The target is a lipocalin family protein from Flavobacterium, possibly a single domain of it. The site considered here spans several β-strands, neighbouring loops and a small piece of helix.

Target sequence: MRKITCLILVLFSIISCSSESSSTKNNSIIGKWNWVESSGGIDGRTETPKSTGKTIQLEISNSKIKKYVDEALVSETAYTIQTGTSIFGGEKKLIVYENDWKQSFSRADNQLFLNDECYDCFQNKYVKE

The starting design is a helical minibinder of 69 residues: QVEEELAKVLKELIKLRRKIKKEIEEAARQNPGLDFDEYQEYEYQIHQKYPKELRYLYRRIRRLRRLLQ

Backbone model:
Amino acid sequence: MRKITCLILVLFSIISCSSESSSTKNNSIIGKWNWVESSGGIDGRTETPKSTGKTIQLEISNSKIKKYVDEALVSETAYTIQTGTSIFGGEKKLIVYENDWKQSFSRADNQLFLNDECYDCFQNKYVKE
Amino acid sequence: QVEEELAKVLKELIKLRRKIKKEIEEAARQNPGLDFDEYQEYEYQIHQKYPKELRYLYRRIRRLRRLLQ
């Protein structure tokens, strides 16, 4: 009897872990982070806990980011980390959210910077709890 | 010619940014008492209506500026 051709593309890509398991740095984004400042927006403004009367915390696990505003959970979103081209130029490590939203990130000491991959949007600064 | 084209593109960007700002301000007027994070959310949503236009204009400006340096 007849068979049906089925084209199955099996891609074995050896993905290097982003960390490469080397101790290059413990600059992972995992942890609890207190919001310090956001700057940007169409009007180029700066907002802080003092100026807004709000607190924001991020709890970043291996696969999810939880956001708390005034200690109430307001969102929980899955994410991955990918290296890619930033809309602002250059190759950067990007947090890619489940809804395809993206932020570049960097660490300095106890600080975490999350910068929106969006024109006229925000650069966000956090400190480790 | 490059300067002339850059001026045209900058004018279009200013026009688009003013349109976006007006939309954000209208959303805020319809929802008095927004907190900053709710206002920021409206900014994100409204920008998502124009991602191709913003990308095109900013990339074009960058290219034209490189040609003038």

All structures and binding outcomes described here are computed, not measured. Each design is made by editing the binder that ranks best so far, called the reference, and is compared with it. The first reference is the starting design, which the model cannot place on the target with confidence.

Q48F in helix 2 and R55F in helix 3 are together predicted to be tolerated, with about the same rank. Both replace a polar side chain with an aromatic ring, but the binder's placement remains uncertain, so there are no reliable contacts to compare. Neither edit is kept.

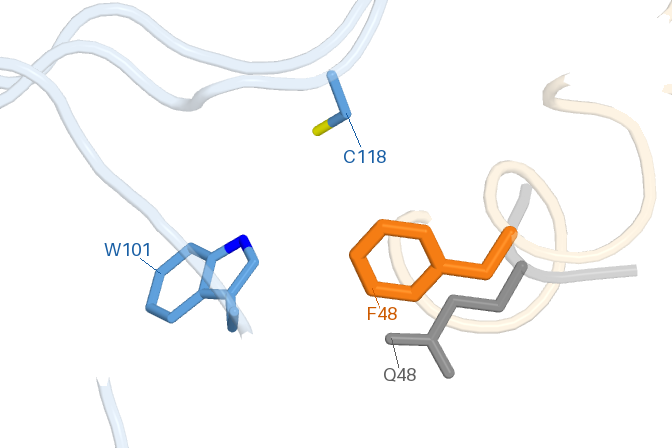
Binder edit Q48F is shown with target W101 and C118, with the old side chain in gray, the new one in orange and target residues in blue. In every panel, a dashed line is a polar contact in that particular model; only those that persist from model to model count as bonds in the text.

E43D, in helix 2, ranks lower. Aspartate keeps the negative charge on a side chain that is one carbon shorter. Neither version has a dependable pose, so contacts cannot explain the drop, and E43 stays.

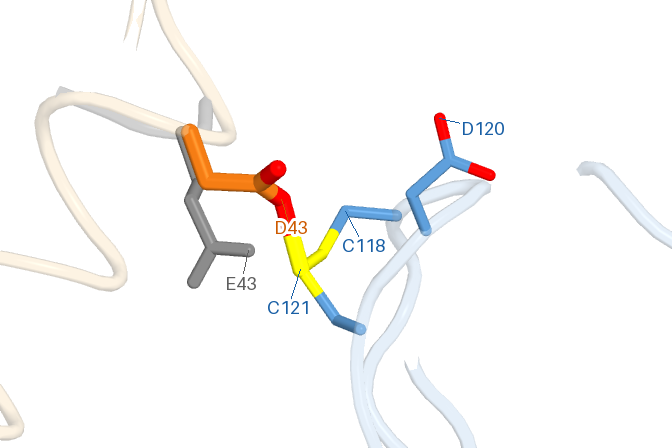
Binder edit E43D is shown with target C118, D120 and C121, with the old binder laid onto the new pose.

H47M, also in helix 2, comes out far ahead in the prediction. The binder now takes up a well-defined position, with M47 lying against target D120. Methionine is flexible and nonpolar, and it may fit against this target loop more easily than the rigid, polar ring of histidine. This design becomes the reference.

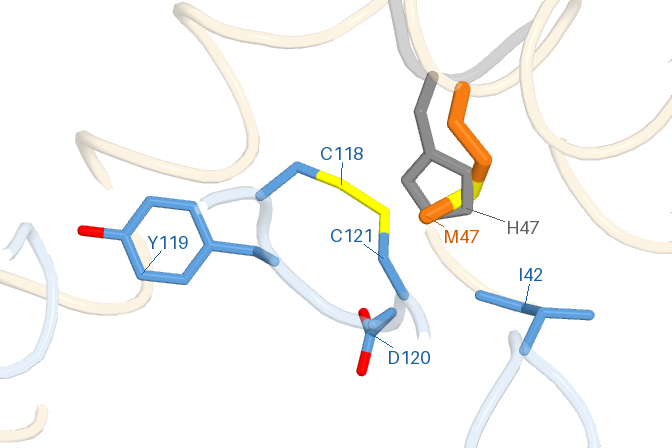
Binder edit H47M is shown with target I42, C118, Y119, D120 and C121.

Y58R, in helix 3, is predicted to be severely damaging. In the reference, Y58 rests against target Y119 and D120 and forms a hydrogen bond to D120. With arginine, the model no longer settles on a pose. Arginine could in principle pair with the aspartate, but that possibility apparently does not replace what the tyrosine supplies. The edit is dropped.

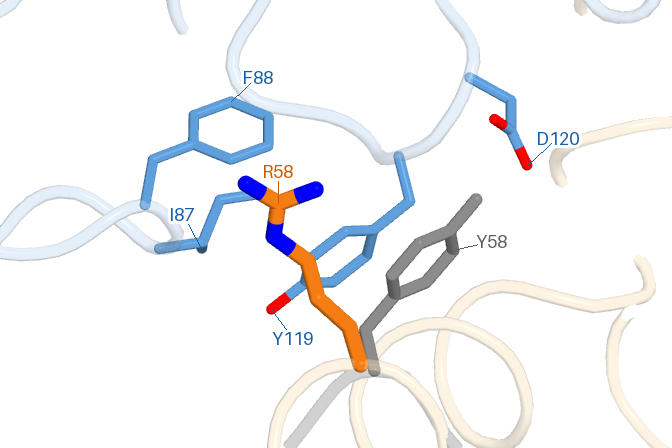
Binder edit Y58R is laid onto the earlier pose, with target I87, F88, Y119 and D120.

Y58K likewise ranks far lower. Lysine is another long, positive side chain, and again the placement becomes uncertain. Taken together, the two substitutions suggest that target Y119 and D120 are better matched by a flat ring bearing a hydroxyl than by a flexible cation. The binder keeps Y58.

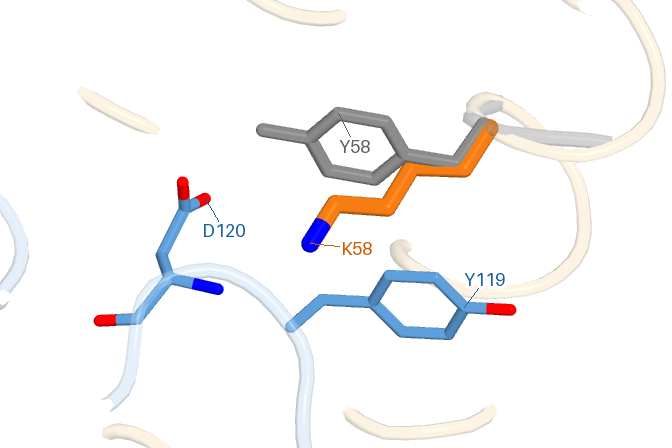
Binder edit Y58K is laid onto the earlier pose, with target Y119 and D120.

E41M, in helix 2, leaves the rank essentially unchanged. The glutamate only grazes target I4, and the methionine finds no consistent partner. A nonpolar side chain probably offers little when there is no surface to bury it against. The reference stands.

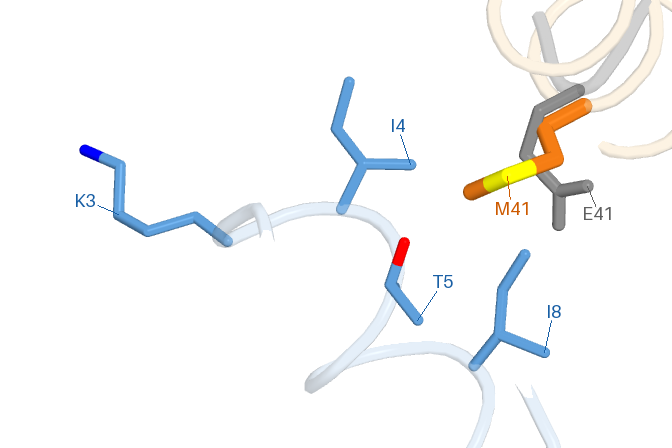
Binder edit E41M is shown with target K3, I4, T5 and I8.

With I24W in helix 1 and F36L in helix 2, the design is far less likely to bind, by the model. In the reference, I24 touches target I42, while F36 sits among target W35, E47, T52, K54 and I56. The edited binder has no reliable pose. Tryptophan may be too bulky at the first position, or leucine too small to cover the second patch, but the two effects cannot be separated. Both edits are discarded.

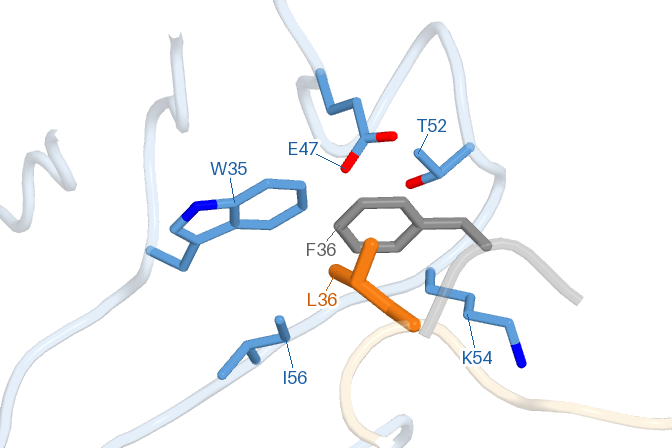
Binder edit F36L is shown with target W35, E47, T52, K54 and I56.

L54M, in helix 3, is predicted to be tolerated. Methionine leans on target Y119 just as leucine does, which suggests that either nonpolar chain can serve. Elsewhere, binder R17 and R62 lose hydrogen bonds to the backbone of target I42 and I87, respectively, and binder I24 loses touch with I42. The rank is about the same despite these losses, and L54 stays.

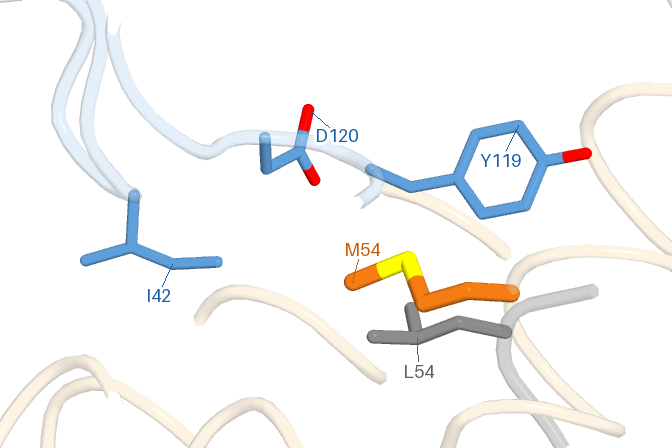
Binder edit L54M is shown with target I42, Y119 and D120.

The pairing of L10E in helix 1 with D37Y in helix 2 is predicted to be advantageous. Position 10 has no consistent target contact before or after. D37 only brushes target K54 and V69, whereas Y37 lies against target V69 and V74, strand residues whose nonpolar side chains suit an aromatic ring. The hydrogen bond from binder R62 to the backbone of target I87 is lost. The new packing is a plausible source of the gain, though neither edit is tested alone. Both pass into the new reference.

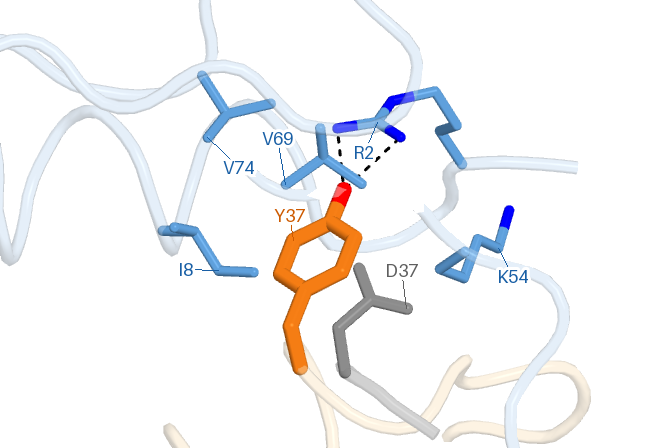
Binder edit D37Y is shown with target R2, I8, K54, V69 and V74.

R55M, in helix 3, comes out about level with the reference. Both side chains lie against target Y119, so this contact probably depends more on a long chain than on a positive charge. The edit is not carried forward.

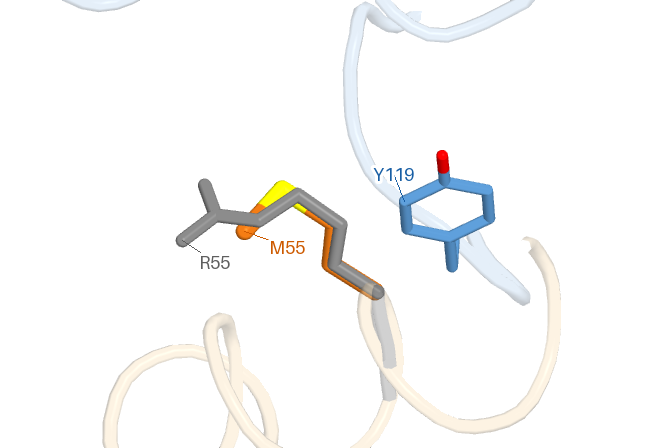
Binder edit R55M is shown with target Y119.

P32D, in the loop between helices 1 and 2, ranks about the same. Neither residue holds a contact with the target, yet the pose shifts. Binder F36 leaves target K54 and I56 and picks up S38, R45 and F122, while binder D35 also parts from target K54. The model appears to rate the two arrangements similarly, and P32 remains.

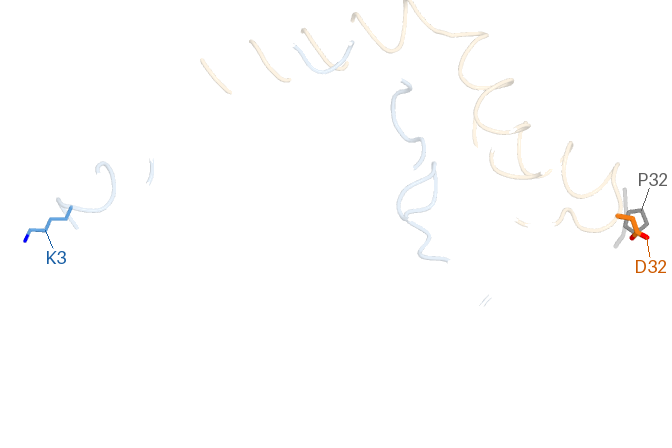
Binder edit P32D is shown with target K3.

G33M, in the same loop, is predicted to be neutral. Neither glycine nor methionine engages the target in a lasting way, which may be why adding a whole side chain matters so little. The reference is unchanged.

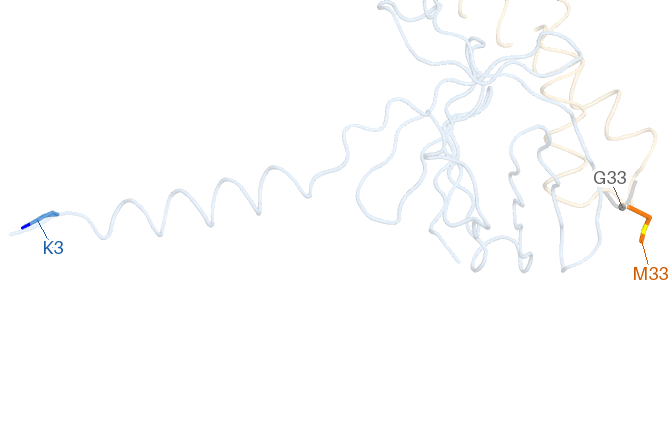
Binder edit G33M is shown with target K3.

E43Q, in helix 2, comes out behind in the prediction. E43 forms a salt bridge with target R45 and rests on target F122. Glutamine, similar in size but uncharged, instead touches target G41 and forms hydrogen bonds to the backbone of I42 and D120. The pose shifts as well: binder F36 trades target K54 and I56 for S38 and F122, binder Y39 reaches F122, and binder I20 loses target I42. The new contacts apparently do not make up for the salt bridge and the lost packing. Since aspartate also ranks lower here, although in a binder without a settled pose, both charge and reach may matter. E43 is retained.

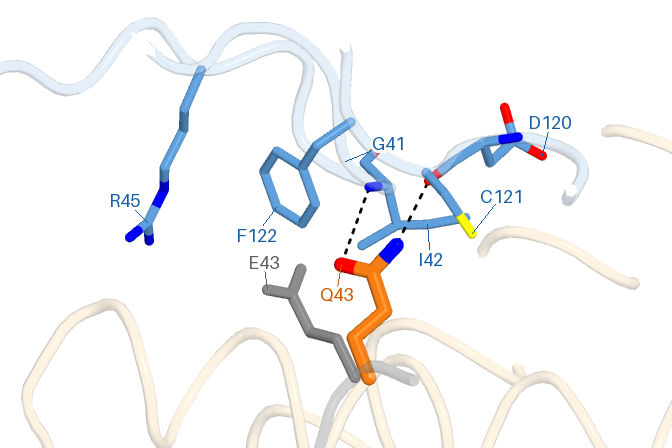
Binder edit E43Q is shown with target G41, I42, R45, D120, C121 and F122.

Q40T, one helical turn away, is predicted to be damaging. Both residues touch target F122. Elsewhere, binder E43 gains a hydrogen bond to the backbone of target I42, and binder F36 loses target K54. These changes do not clearly explain the result, although threonine's short, β-branched side chain is generally less suited to a helix. Q40 stays.

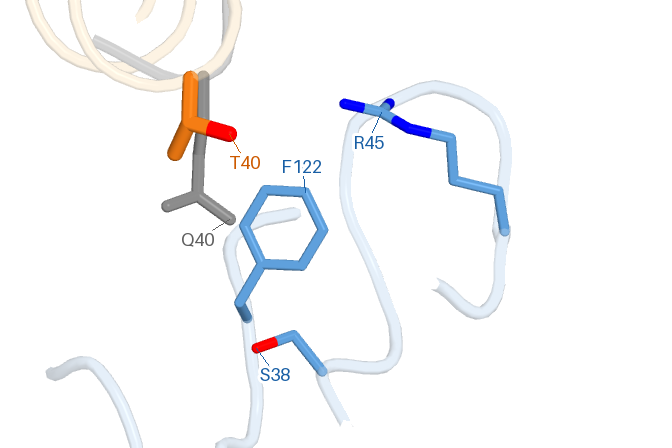
Binder edit Q40T is shown with target S38, R45 and F122.

A design combining P32E in the loop with Q48I in helix 2 ranks lower. Position 32 still has no steady partner. Q48 lies against target W101, a contact that isoleucine does not maintain. Binder Y44 also loses its packing and hydrogen bond with target D116, and binder D35 loses target K54. New hydrogen bonds, from binder Q40 to target E47 and from binder E43 to the backbone of target I42, do not seem to compensate. Disruption around target W101 and D116 is a reasonable explanation, but neither edit can be blamed individually, and both are dropped.

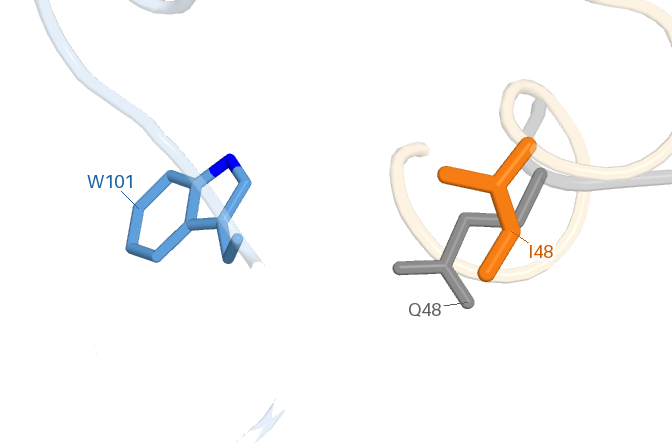
Binder edit Q48I is shown with target W101.

Y44R, in helix 2, makes the design more likely to bind, by the model. The tyrosine contacts target W101, D116, C121 and F122, with a hydrogen bond to D116. Arginine keeps the packing against W101 and F122 and forms a salt bridge with D116. Its long chain and flat, charged tip seem well suited to a patch where aromatic rings lie near an acid. Binder Q40 also gains a hydrogen bond to target E47, and binder E43 one to the backbone of target I42. Those bonds appear in the preceding, lower-ranked design too, so the salt bridge is the likelier reason for the gain. This design becomes the reference.

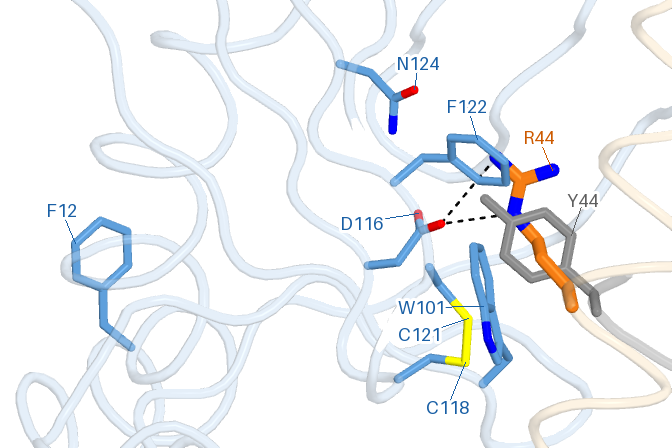
Binder edit Y44R is shown with target residues including W101, D116, C121 and F122.

Q40M and R44K, both in helix 2, together come out behind. Methionine still touches target F122 but loses glutamine's hydrogen bond to target E47. Lysine lies against target W101, C121 and F122, yet makes no salt bridge to D116 despite its positive charge. Binder F36 also loses target K54 and I56. Either missing polar link could contribute, a reminder that a similar size or charge need not preserve an interaction. Neither edit is kept.

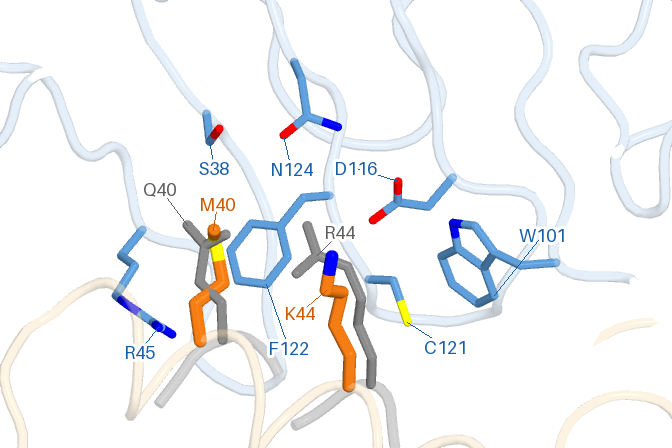
Binder edits R44K and Q40M are shown with target S38, R45, W101, D116, C121, F122 and N124.

The best design overall carries L10E, D37Y, Y44R and H47M. It ranks far above the starting design, and its interface is predicted with confidence.

Final sequence: QVEEELAKVEKELIKLRRKIKKEIEEAARQNPGLDFYEYQEYERQIMQKYPKELRYLYRRIRRLRRLLQ

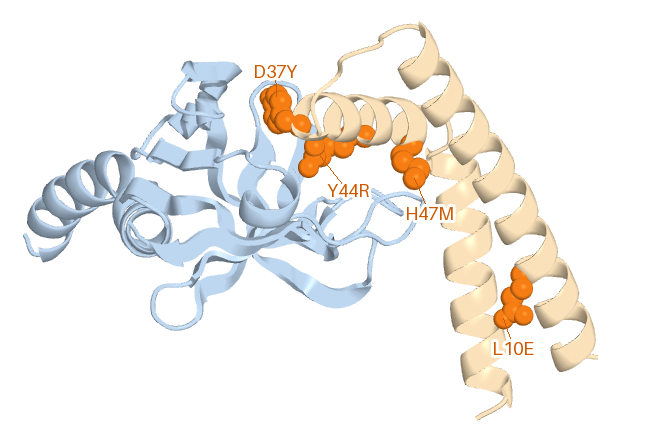
The final complex is shown with the target in pale blue, the binder in pale orange and the side chains that differ from the start as orange spheres.

Against this target, the predictions favor a binder whose helix 2 carries most of the interface. Methionine at position 47, the single edit with the largest predicted gain, fits among target I42, C118, D120 and C121. Aromatic rings appear to suit the start of the helix, with F36 on the patch around target W35 and I56, and Y37 on target K67, V69 and V74, although both positions are tested only in paired edits. Between them and M47, long polar side chains are preferred: Q40 for target E47, E43 for target R45, and R44 for target D116. Binder R44 and Q48 also cover target W101.

The other helices hold the target's loops. In helix 3, the predictions favor tyrosine at position 58 against target Y119 and D120, while positions 54 and 55 both accept methionine against Y119. In helix 1, R17, I20, K21 and I24 gather around target I42, with salt bridges from R17 to target D120 and from K21 to target D43.

The changes the predictions disfavor most are a flexible cation at binder position 58 and the combination of a larger residue at 24 with a smaller one at 36. They also argue against shortening or neutralizing E43, placing threonine at 40, and the pairs Q40M with R44K and P32E with Q48I. Single edits at binder positions 32, 33 and 41, which have little or no contact with the target, bring no predicted benefit.